Target, a DNA-binding transcriptional regulator of the MarR family from Pseudomonadota: MAPVRMKDQLAYLIASLNRQLENDLEERLRPGGVPIEQFRILEVLDASEPAPMGEIASQSLIEPPTLTKIVDKMVSEGLVYRAPDPNDRRRVLIVTAPAGKALFKRLRGVSTAQEQRIVELLESERAAELRNLLRELLQ
Starting binder, a nanobody (VHH) of 116 residues: EVQLVESGGGLVQAGGSLRLFCAASGFTNSSDLSAWLRQAPGKRREWVALIRANGETDYADSVKDRFTISRDNAKNTVSLQMNSLKPEDTAIYFCARDVGSNYALWGQGTQVTVSS

Modelled complex:
Amino acid sequence: MAPVRMKDQLAYLIASLNRQLENDLEERLRPGGVPIEQFRILEVLDASEPAPMGEIASQSLIEPPTLTKIVDKMVSEGLVYRAPDPNDRRRVLIVTAPAGKALFKRLRGVSTAQEQRIVELLESERAAELRNLLRELLQ
Amino acid sequence: EVQLVESGGGLVQAGGSLRLFCAASGFTNSSDLSAWLRQAPGKRREWVALIRANGETDYADSVKDRFTISRDNAKNTVSLQMNSLKPEDTAIYFCARDVGSNYALWGQGTQVTVSS
Repeated sequence: MAPVRMKDQLAYLIASLNRQLENDLEERLRPGGVPIEQFRILEVLDASEPAPMGEIASQSLIEPPTLTKIVDKMVSEGLVYRAPDPNDRRRVLIVTAPAGKALFKRLRGVSTAQEQRIVELLESERAAELRNLLRELLQ
Repeated sequence: EVQLVESGGGLVQAGGSLRLFCAASGFTNSSDLSAWLRQAPGKRREWVALIRANGETDYADSVKDRFTISRDNAKNTVSLQMNSLKPEDTAIYFCARDVGSNYALWGQGTQVTVSS
């Protein structure tokens, strides 16, 4: 099999698409002044709070040292707080504060609207096919 | 290094009151959250009450309107006023704090026993 040009490799295409999708979310989040990482963390917490830092890191795809800095900032802004874990004295759980819940409620539609736009562009059958192919690669 | 020490536990009749104290020794960085938790015999440890740096509080449903958490920043203490105590409130009570890191500090616990 002949070498594929770098820009035509599946890995390059996937990375380029992710960058474009993240840029789109950042632009849509900009009027509210919310960094995409904070939005991602609020999304994870909405689905699974209270959560330990390790679970948030894995689901948000943020490296643990970077996540710690972002959570510190979110605590200082009153969006989340650290609570003692009743089941493991060695760790804390991250919980969304009332201000963080209010913020996410205003913004929760941003990512679902992006998903809807992708499905509209590809049409339902091709979007489902792409989703299945991506899941196969992630195994 | 901050150490947390609980006090004020003991034996009390049902319907009575107790006040628990949690003192922090040593210098502490600003803490966002202080909490009381408890573990009854044969049960998992559970949340009782929390207080945040901004003064917000929250309580387990089983203790709402009977327990009050408060903070004295000058003395670096957190307390739990427990009124209308019931036998099911019998537990070891722990205080814990977030200290601006990915782990919490815990006290050793103080026993509260409510007799019928």

MarR-family proteins typically bind DNA as dimers. Residues are numbered sequentially along each chain shown, so the nanobody numbers do not follow an antibody scheme. Structures and binding outcomes alike were computed by a structure prediction model, not measured, and whether any of these designs really binds is unknown.

The site on the target combines the strand residues Val80 to Pro84 and Val92 with helix residues such as Asp72 and Val75 and loop residues such as Pro86 and Arg89. It is largely nonpolar, but two arginines, Arg82 and Arg89, give it positive charge. In the starting model, binder residues Leu33 (CDR1), Leu50 and Arg52 (both CDR2) lay against target Tyr81. Binder Ala35 (CDR1), Ala96 and Ala104 (both CDR3) rested on target Pro84. Binder Asp98 (CDR3) paired with target Arg82, and framework Trp106 covered target Pro84 and Arg89. Each step below was compared with the reference, the best design so far.

## Step 1: L33D

The replacement L33D, in CDR1, was classified by the model as strongly affinity-reducing. The reference was unchanged. Leu33 had rested on target Tyr81 and Pro84, and with Asp33 the model no longer settled on a reliable placement. A likely reason is that a charged side chain replaced a nonpolar one against a largely nonpolar surface.

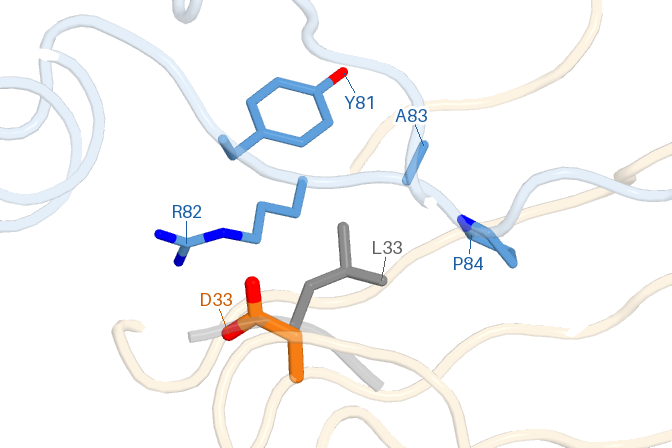
Close-up of L33D, with the old side chain in gray, the new one in orange and target residues Tyr81, Arg82, Ala83 and Pro84 in blue. These views use one predicted model apiece and draw its polar contacts as dashes; a bond that most other predictions lack is treated as absent in the text.

## Step 2: D32H, A35L, R52K and Y103F

The binder carrying D32H, A35L, R52K and Y103F was predicted to underperform the reference by a wide margin, so the reference stayed in place. Asp32 had touched target Val75, Ala35 target Pro84 and Arg52 target Tyr81, while Tyr103 had only grazed Arg90 to Val92. No dependable complex was modelled for the variant. Leucine is bulkier than alanine and may have crowded Pro84, but the four changes cannot be separated.

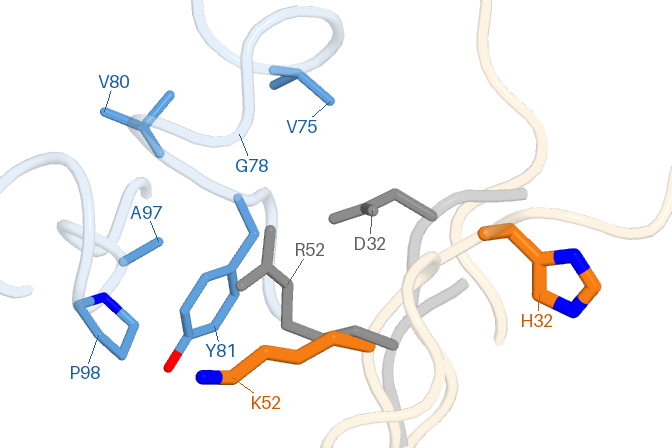
Close-up of R52K and D32H, with the variant laid onto the earlier design's pose near target residues Val75, Gly78, Val80, Tyr81, Ala97 and Pro98.

## Step 3: L33N, E56D, G100L and A104L

Computed for L33N, E56D, G100L and A104L together: much weaker binding to the target. None was carried forward. Leu33 had covered target Tyr81 and Pro84, and Ala104 had rested on Pro84. Glu56 (CDR2) and Gly100 (CDR3) had made only slight contact, with Pro98 and Arg82 respectively. The new complex was too uncertain to read. Polar Asn33 may have suited the nonpolar surface poorly, though the blame cannot be assigned.

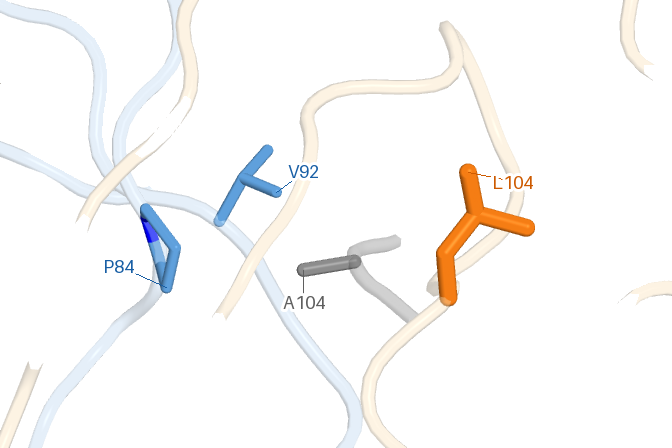
Close-up of A104L, with the variant laid onto the earlier design's pose near target residues Pro84 and Val92.

## Step 4: D58L

Introducing D58L, in CDR2, gave a clear predicted improvement in binding, and the design with Leu58 became the reference. Asp58 had made no steady contact with the target, and Leu58 only brushed Tyr81. Elsewhere, a backbone hydrogen bond appeared between binder Asn102 and target Val92, while Arg45 lost Pro86 and Ser101 lost its backbone hydrogen bond to Arg82. Exchanging a charge for a nonpolar side chain near Tyr81 may have helped, but these mixed contacts do not fully explain the gain.

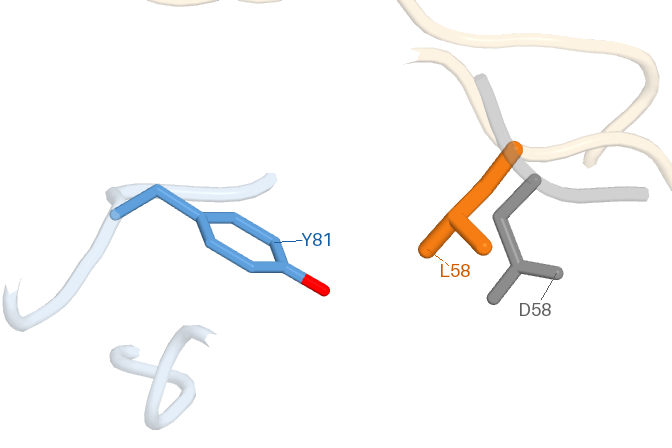
Close-up of D58L beside target residue Tyr81.

## Step 5: L33D, L50H, D98I and A104F

The set L33D, L50H, D98I and A104F was classified by the model as affinity-enhancing, by a clear margin. All four replacements joined Leu58 in the reference.

Asp33 touched target Tyr81 and Arg82 only lightly, whereas Leu33 had covered Tyr81 and Pro84. His50 lay against Tyr81 and Ala83, where Leu50 had barely met Tyr81. Ile98 stayed against Arg82 but gave up the salt bridge made by Asp98. Phe104 reached Arg82, Ala83, Pro84 and Val92, where Ala104 had met only Pro84. Leu58 now lay firmly on Tyr81.

The larger nonpolar surface in CDR3 may have outweighed the lost salt bridge. The credit belongs to the set, and L33D had scored poorly by itself in the starting background.

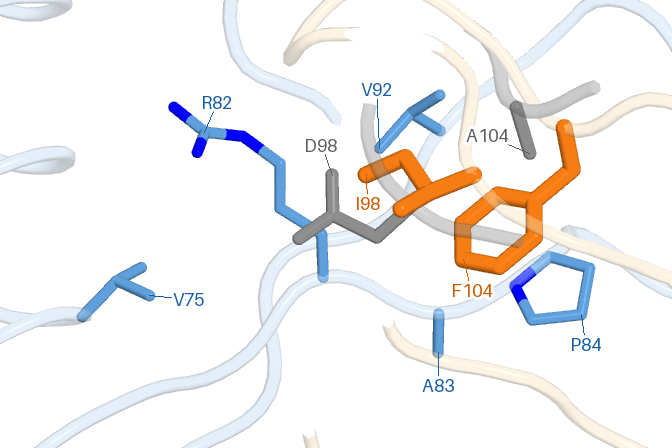
Close-up of A104F and D98I near target residues Val75, Arg82, Ala83, Pro84 and Val92.

## Step 6: S101P

The binder carrying S101P, in CDR3, was predicted to match the reference, which was kept. Ser101 had touched target Asp72 and Arg82 only slightly, and Pro101 formed a backbone hydrogen bond to Arg82. Because the serine had little contact to lose, its removal may have cost little at this stage.

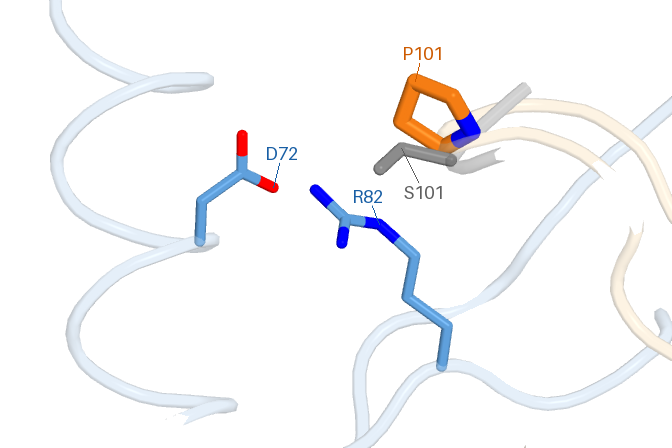
Close-up of S101P near target residues Asp72 and Arg82.

## Step 7: D33Q, E56R, S101Y and F104I

Computed for D33Q, E56R, S101Y and F104I together: much weaker binding to the target. The reference did not change. Gln33 kept light contact with target Tyr81 and Arg82 and added Val75, and Tyr101 lay against Thr68 and Arg82. Arg56, however, lost the contact Glu56 had made with Pro98, and Ile104 kept Pro84 and Val92 but not Arg82 or Ala83. Q33 and R56 also removed two negative charges from a binder facing a site with two arginines, which may have contributed. No single replacement can be blamed.

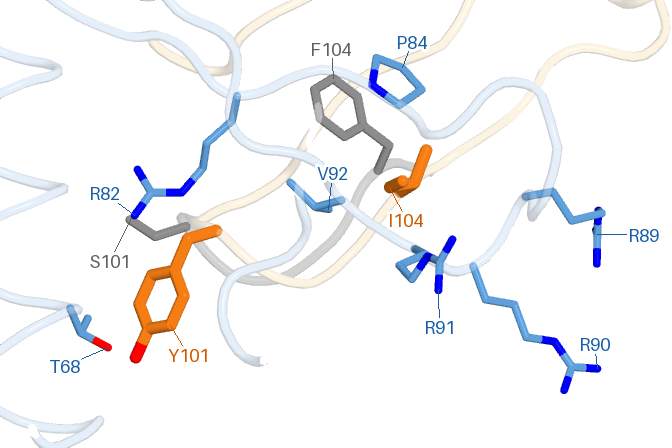
Close-up of F104I and S101Y near target residues Thr68, Arg82, Pro84, Arg89, Arg90, Arg91 and Val92.

## Step 8: F104A

Introducing F104A, in CDR3, gave no appreciable shift in predicted binding, and the reference kept Phe104. Phe104 had covered target Arg82, Ala83, Pro84 and Val92, whereas Ala104 retained only Pro84. Binder Ile98 picked up contacts with Ala83 and Pro84, which may have compensated for the smaller side chain. In this background, then, the broad contact of the phenylalanine was not essential to the prediction.

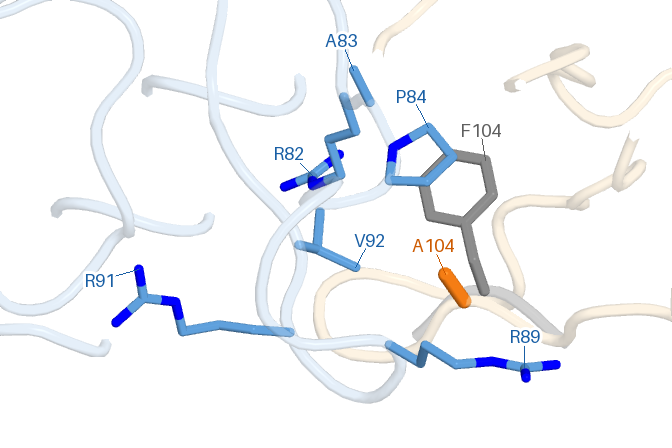
Close-up of F104A near target residues Arg82, Ala83, Pro84, Arg89, Arg91 and Val92.

## Step 9: H50W

The replacement H50W, in CDR2, was classified by the model as strongly affinity-reducing. His50 stayed in the reference. It had lain against target Tyr81 and Ala83. Trp50 kept Tyr81 and its side chain hydrogen-bonded to the backbone of Arg82, but Ala83 was lost, and neighbouring Arg52 came away from Tyr81. The much larger tryptophan may have crowded its surroundings, at a cost the new hydrogen bond did not repay.

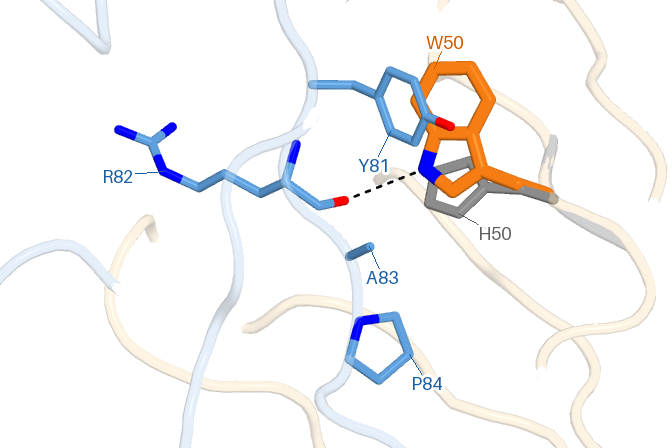
Close-up of H50W near target residues Tyr81, Arg82, Ala83 and Pro84.

## Step 10: R52Y, E56Q, L58Y and F104L

The binder carrying R52Y, E56Q, L58Y and F104L was predicted to underperform the reference, which was retained. Tyr52 only grazed target Arg82, where Arg52 had covered Gly78 and Tyr81. Gln56 lost Pro98, and Leu104 lost Arg82 and Ala83 while keeping Pro84 and Val92. Tyr58 held the same partners as Leu58, Tyr81 and Pro98. The overall loss of contact fits the decline, but the replacements were not tested separately here.

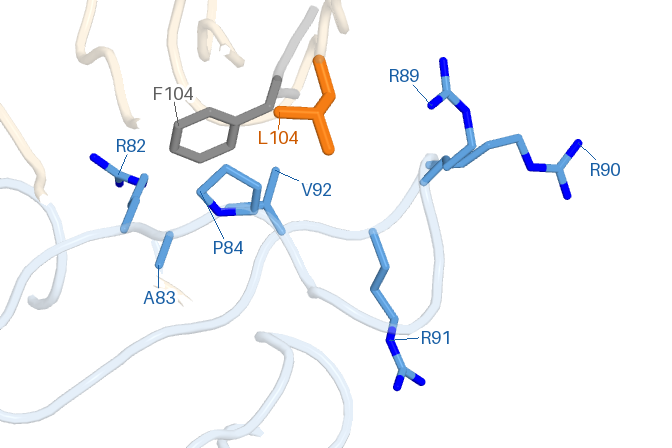
Close-up of F104L near target residues Arg82, Ala83, Pro84, Arg89, Arg90, Arg91 and Val92.

## Step 11: R52M

Computed for R52M, in CDR2: tighter binding to the target, by a clear margin. The design with Met52 became the reference. Arg52 had covered target Gly78 and Tyr81, and Met52 kept both and added Ala97. The side chains of binder Asp33 and His50 also gained hydrogen bonds to the backbone of Arg82. An uncharged, nonpolar side chain probably suits this patch better than arginine.

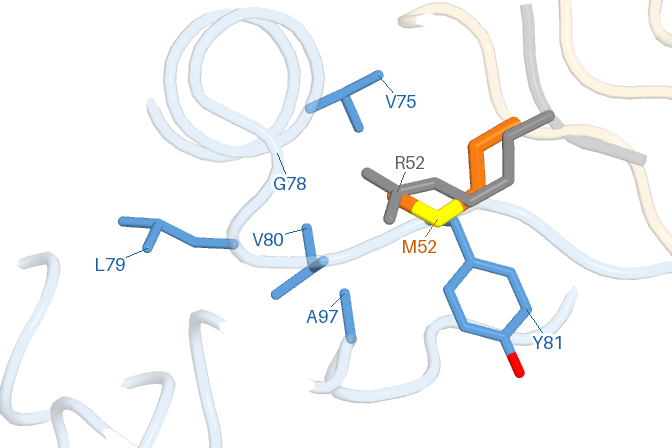
Close-up of R52M near target residues Val75, Gly78, Leu79, Val80, Tyr81 and Ala97.

## Step 12: D33T, A35D, A53S and N102I

Introducing D33T, A35D, A53S and N102I together gave a steep decline in predicted binding, and none was kept. The modelled binder sat differently on the target. Thr33 and Ser53 both hydrogen-bonded to target Glu77, while Asp33's contacts with Arg82 were gone. Asp35 lost the contact Ala35 had made with Pro84, and Ile102 lost a slight one with Val92. Placing a charge at position 35, beside a nonpolar proline, may have been unfavorable, but the altered placement prevents a residue-by-residue account.

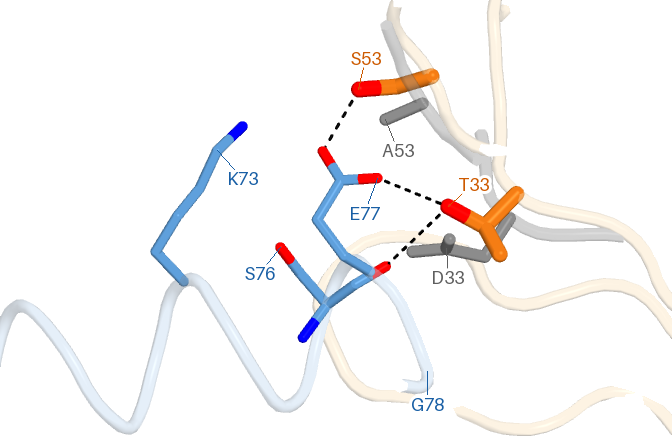
Close-up of D33T and A53S, with the old binder laid onto the new pose near target residues Lys73, Ser76, Glu77 and Gly78.

## Step 13: H50L

The replacement H50L was classified by the model as strongly affinity-reducing, and His50 again stayed in the reference. Leu50 kept contact with target Tyr81 and Ala83 but lost the side-chain hydrogen bond to the backbone of Arg82, which leucine cannot make. Met52 also came away from Gly78. Framework Trp47 gained contacts with Ala83, Pro84 and Pro86, evidently without making up the difference.

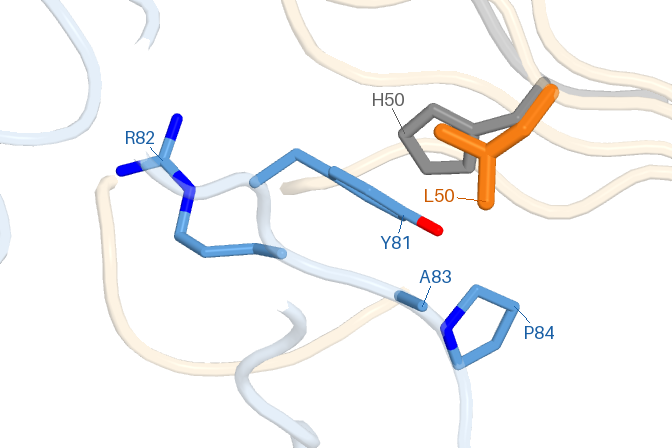
Close-up of H50L near target residues Tyr81, Arg82, Ala83 and Pro84.

## Step 14: S101G

The binder carrying S101G was predicted to fall far short of the reference, which kept Ser101. By this stage Ser101 hydrogen-bonded to target Asp72 and, through its backbone, to Arg82. The glycine variant gave no trustworthy complex. Glycine has no side chain to replace the serine hydroxyl, a plausible reason for the loss.

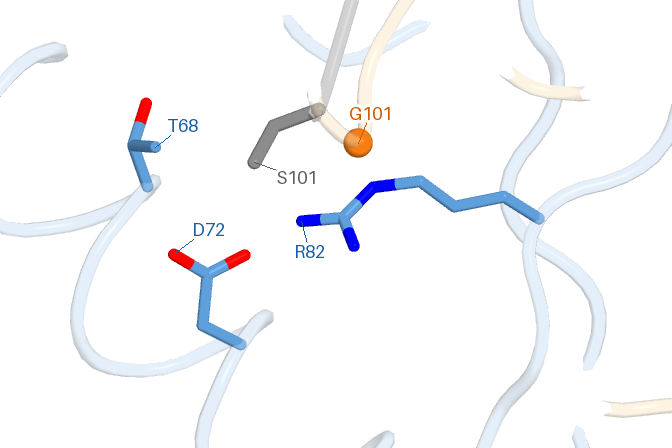
Close-up of S101G, with the variant laid onto the earlier design's pose near target residues Thr68, Asp72 and Arg82.

## Step 15: S101F

Computed for S101F: much weaker binding to the target. The reference was again unchanged. The same two hydrogen bonds of Ser101, to target Asp72 and Arg82, were at stake, and again the model reached no clear placement. Phenylalanine is large and has no hydroxyl group, so it probably could not take over the polar role of serine beside Asp72.

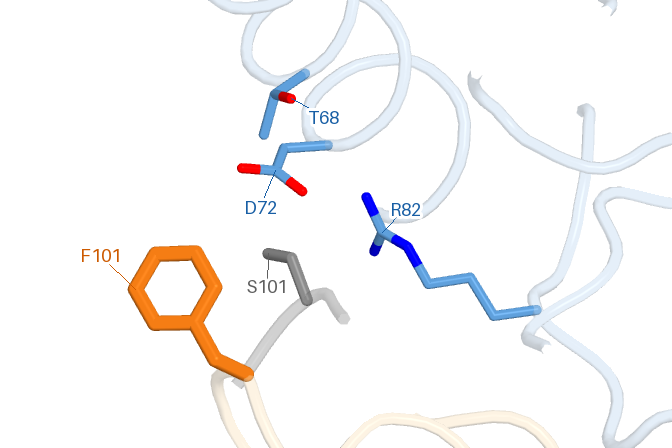
Close-up of S101F, with the variant laid onto the earlier design's pose near target residues Thr68, Asp72 and Arg82.

## Step 16: A96D, I98V, Y103L and F104M

Introducing A96D, I98V, Y103L and F104M together, all in CDR3, gave a severe decline in predicted binding, and the reference stood. Ala96 had rested on target Pro84, Ile98 on Arg82 and Val92, and Phe104 on Arg82 to Pro84 and Val92, while Tyr103 barely met Val92. The variant's placement was too uncertain to compare. A charge at position 96, against Pro84, may have been harmful, but the step does not isolate it.

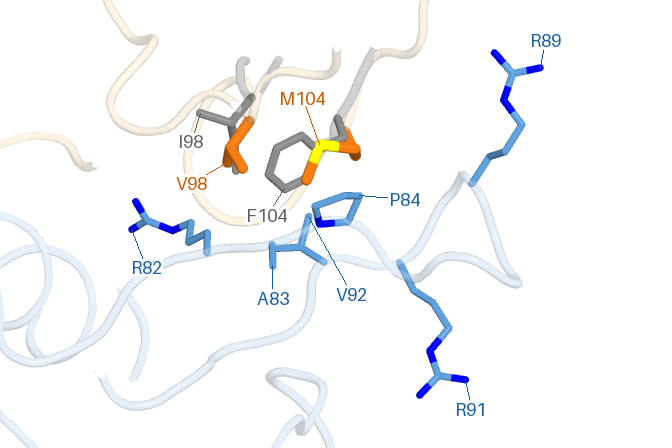
Close-up of F104M and I98V near target residues Arg82, Ala83, Pro84, Arg89, Arg91 and Val92.

## What this target wants from a binder

The best design overall was the reference set at step 11, which carries L33D, L50H, R52M, D58L, D98I and A104F. It was predicted to bind far better than the starting nanobody, with moderate confidence in its modelled interface.

Final binder: EVQLVESGGGLVQAGGSLRLFCAASGFTNSSDDSAWLRQAPGKRREWVAHIMANGETLYADSVKDRFTISRDNAKNTVSLQMNSLKPEDTAIYFCARIVGSNYFLWGQGTQVTVSS

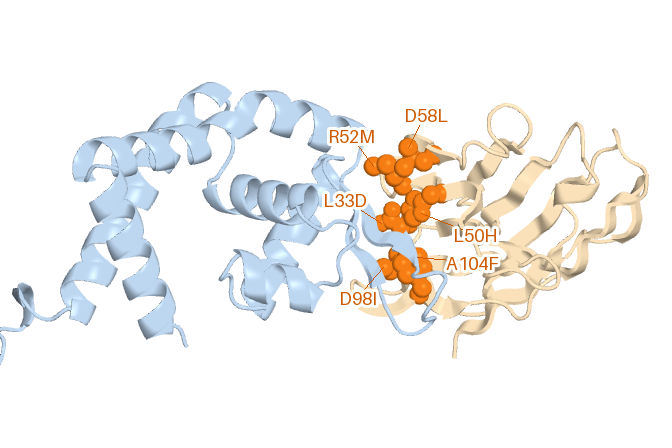
The whole final complex, with the target in pale blue, the binder in pale orange and the side chains that differ from the start as orange spheres.

The predictions favor a CDR2 that places nonpolar side chains around target Tyr81. Leu58 and Met52 have the clearest support, since each improved the prediction as a lone replacement. Position 50 favors histidine, which is compact yet able to hydrogen-bond to the backbone of Arg82. Both tryptophan and leucine were much worse there when tested alone.

In CDR3, serine is favored at position 101 once Met52 is present, where it hydrogen-bonds to target Asp72. Glycine and phenylalanine each failed in that setting, although proline had been tolerated earlier. Ile98 and Phe104 supply nonpolar contact around Arg82 and Val92, but they arrived as part of a set. Alanine matched phenylalanine at position 104 before Met52 was introduced, so a large side chain there is an option, not a proven need.

Aspartate at position 33 depends on its surroundings. It was harmful alone in the starting design, yet it belonged to a successful set and later contacted Arg82. Ala35 and Ala96 rest on target Pro84, and every set that altered either was much worse. Keeping them small and uncharged is therefore the cautious choice, though neither was tested alone.

The predictions advise against bulk at position 50, against losing the serine at 101 in the final background, and against judging a replacement apart from its neighbours.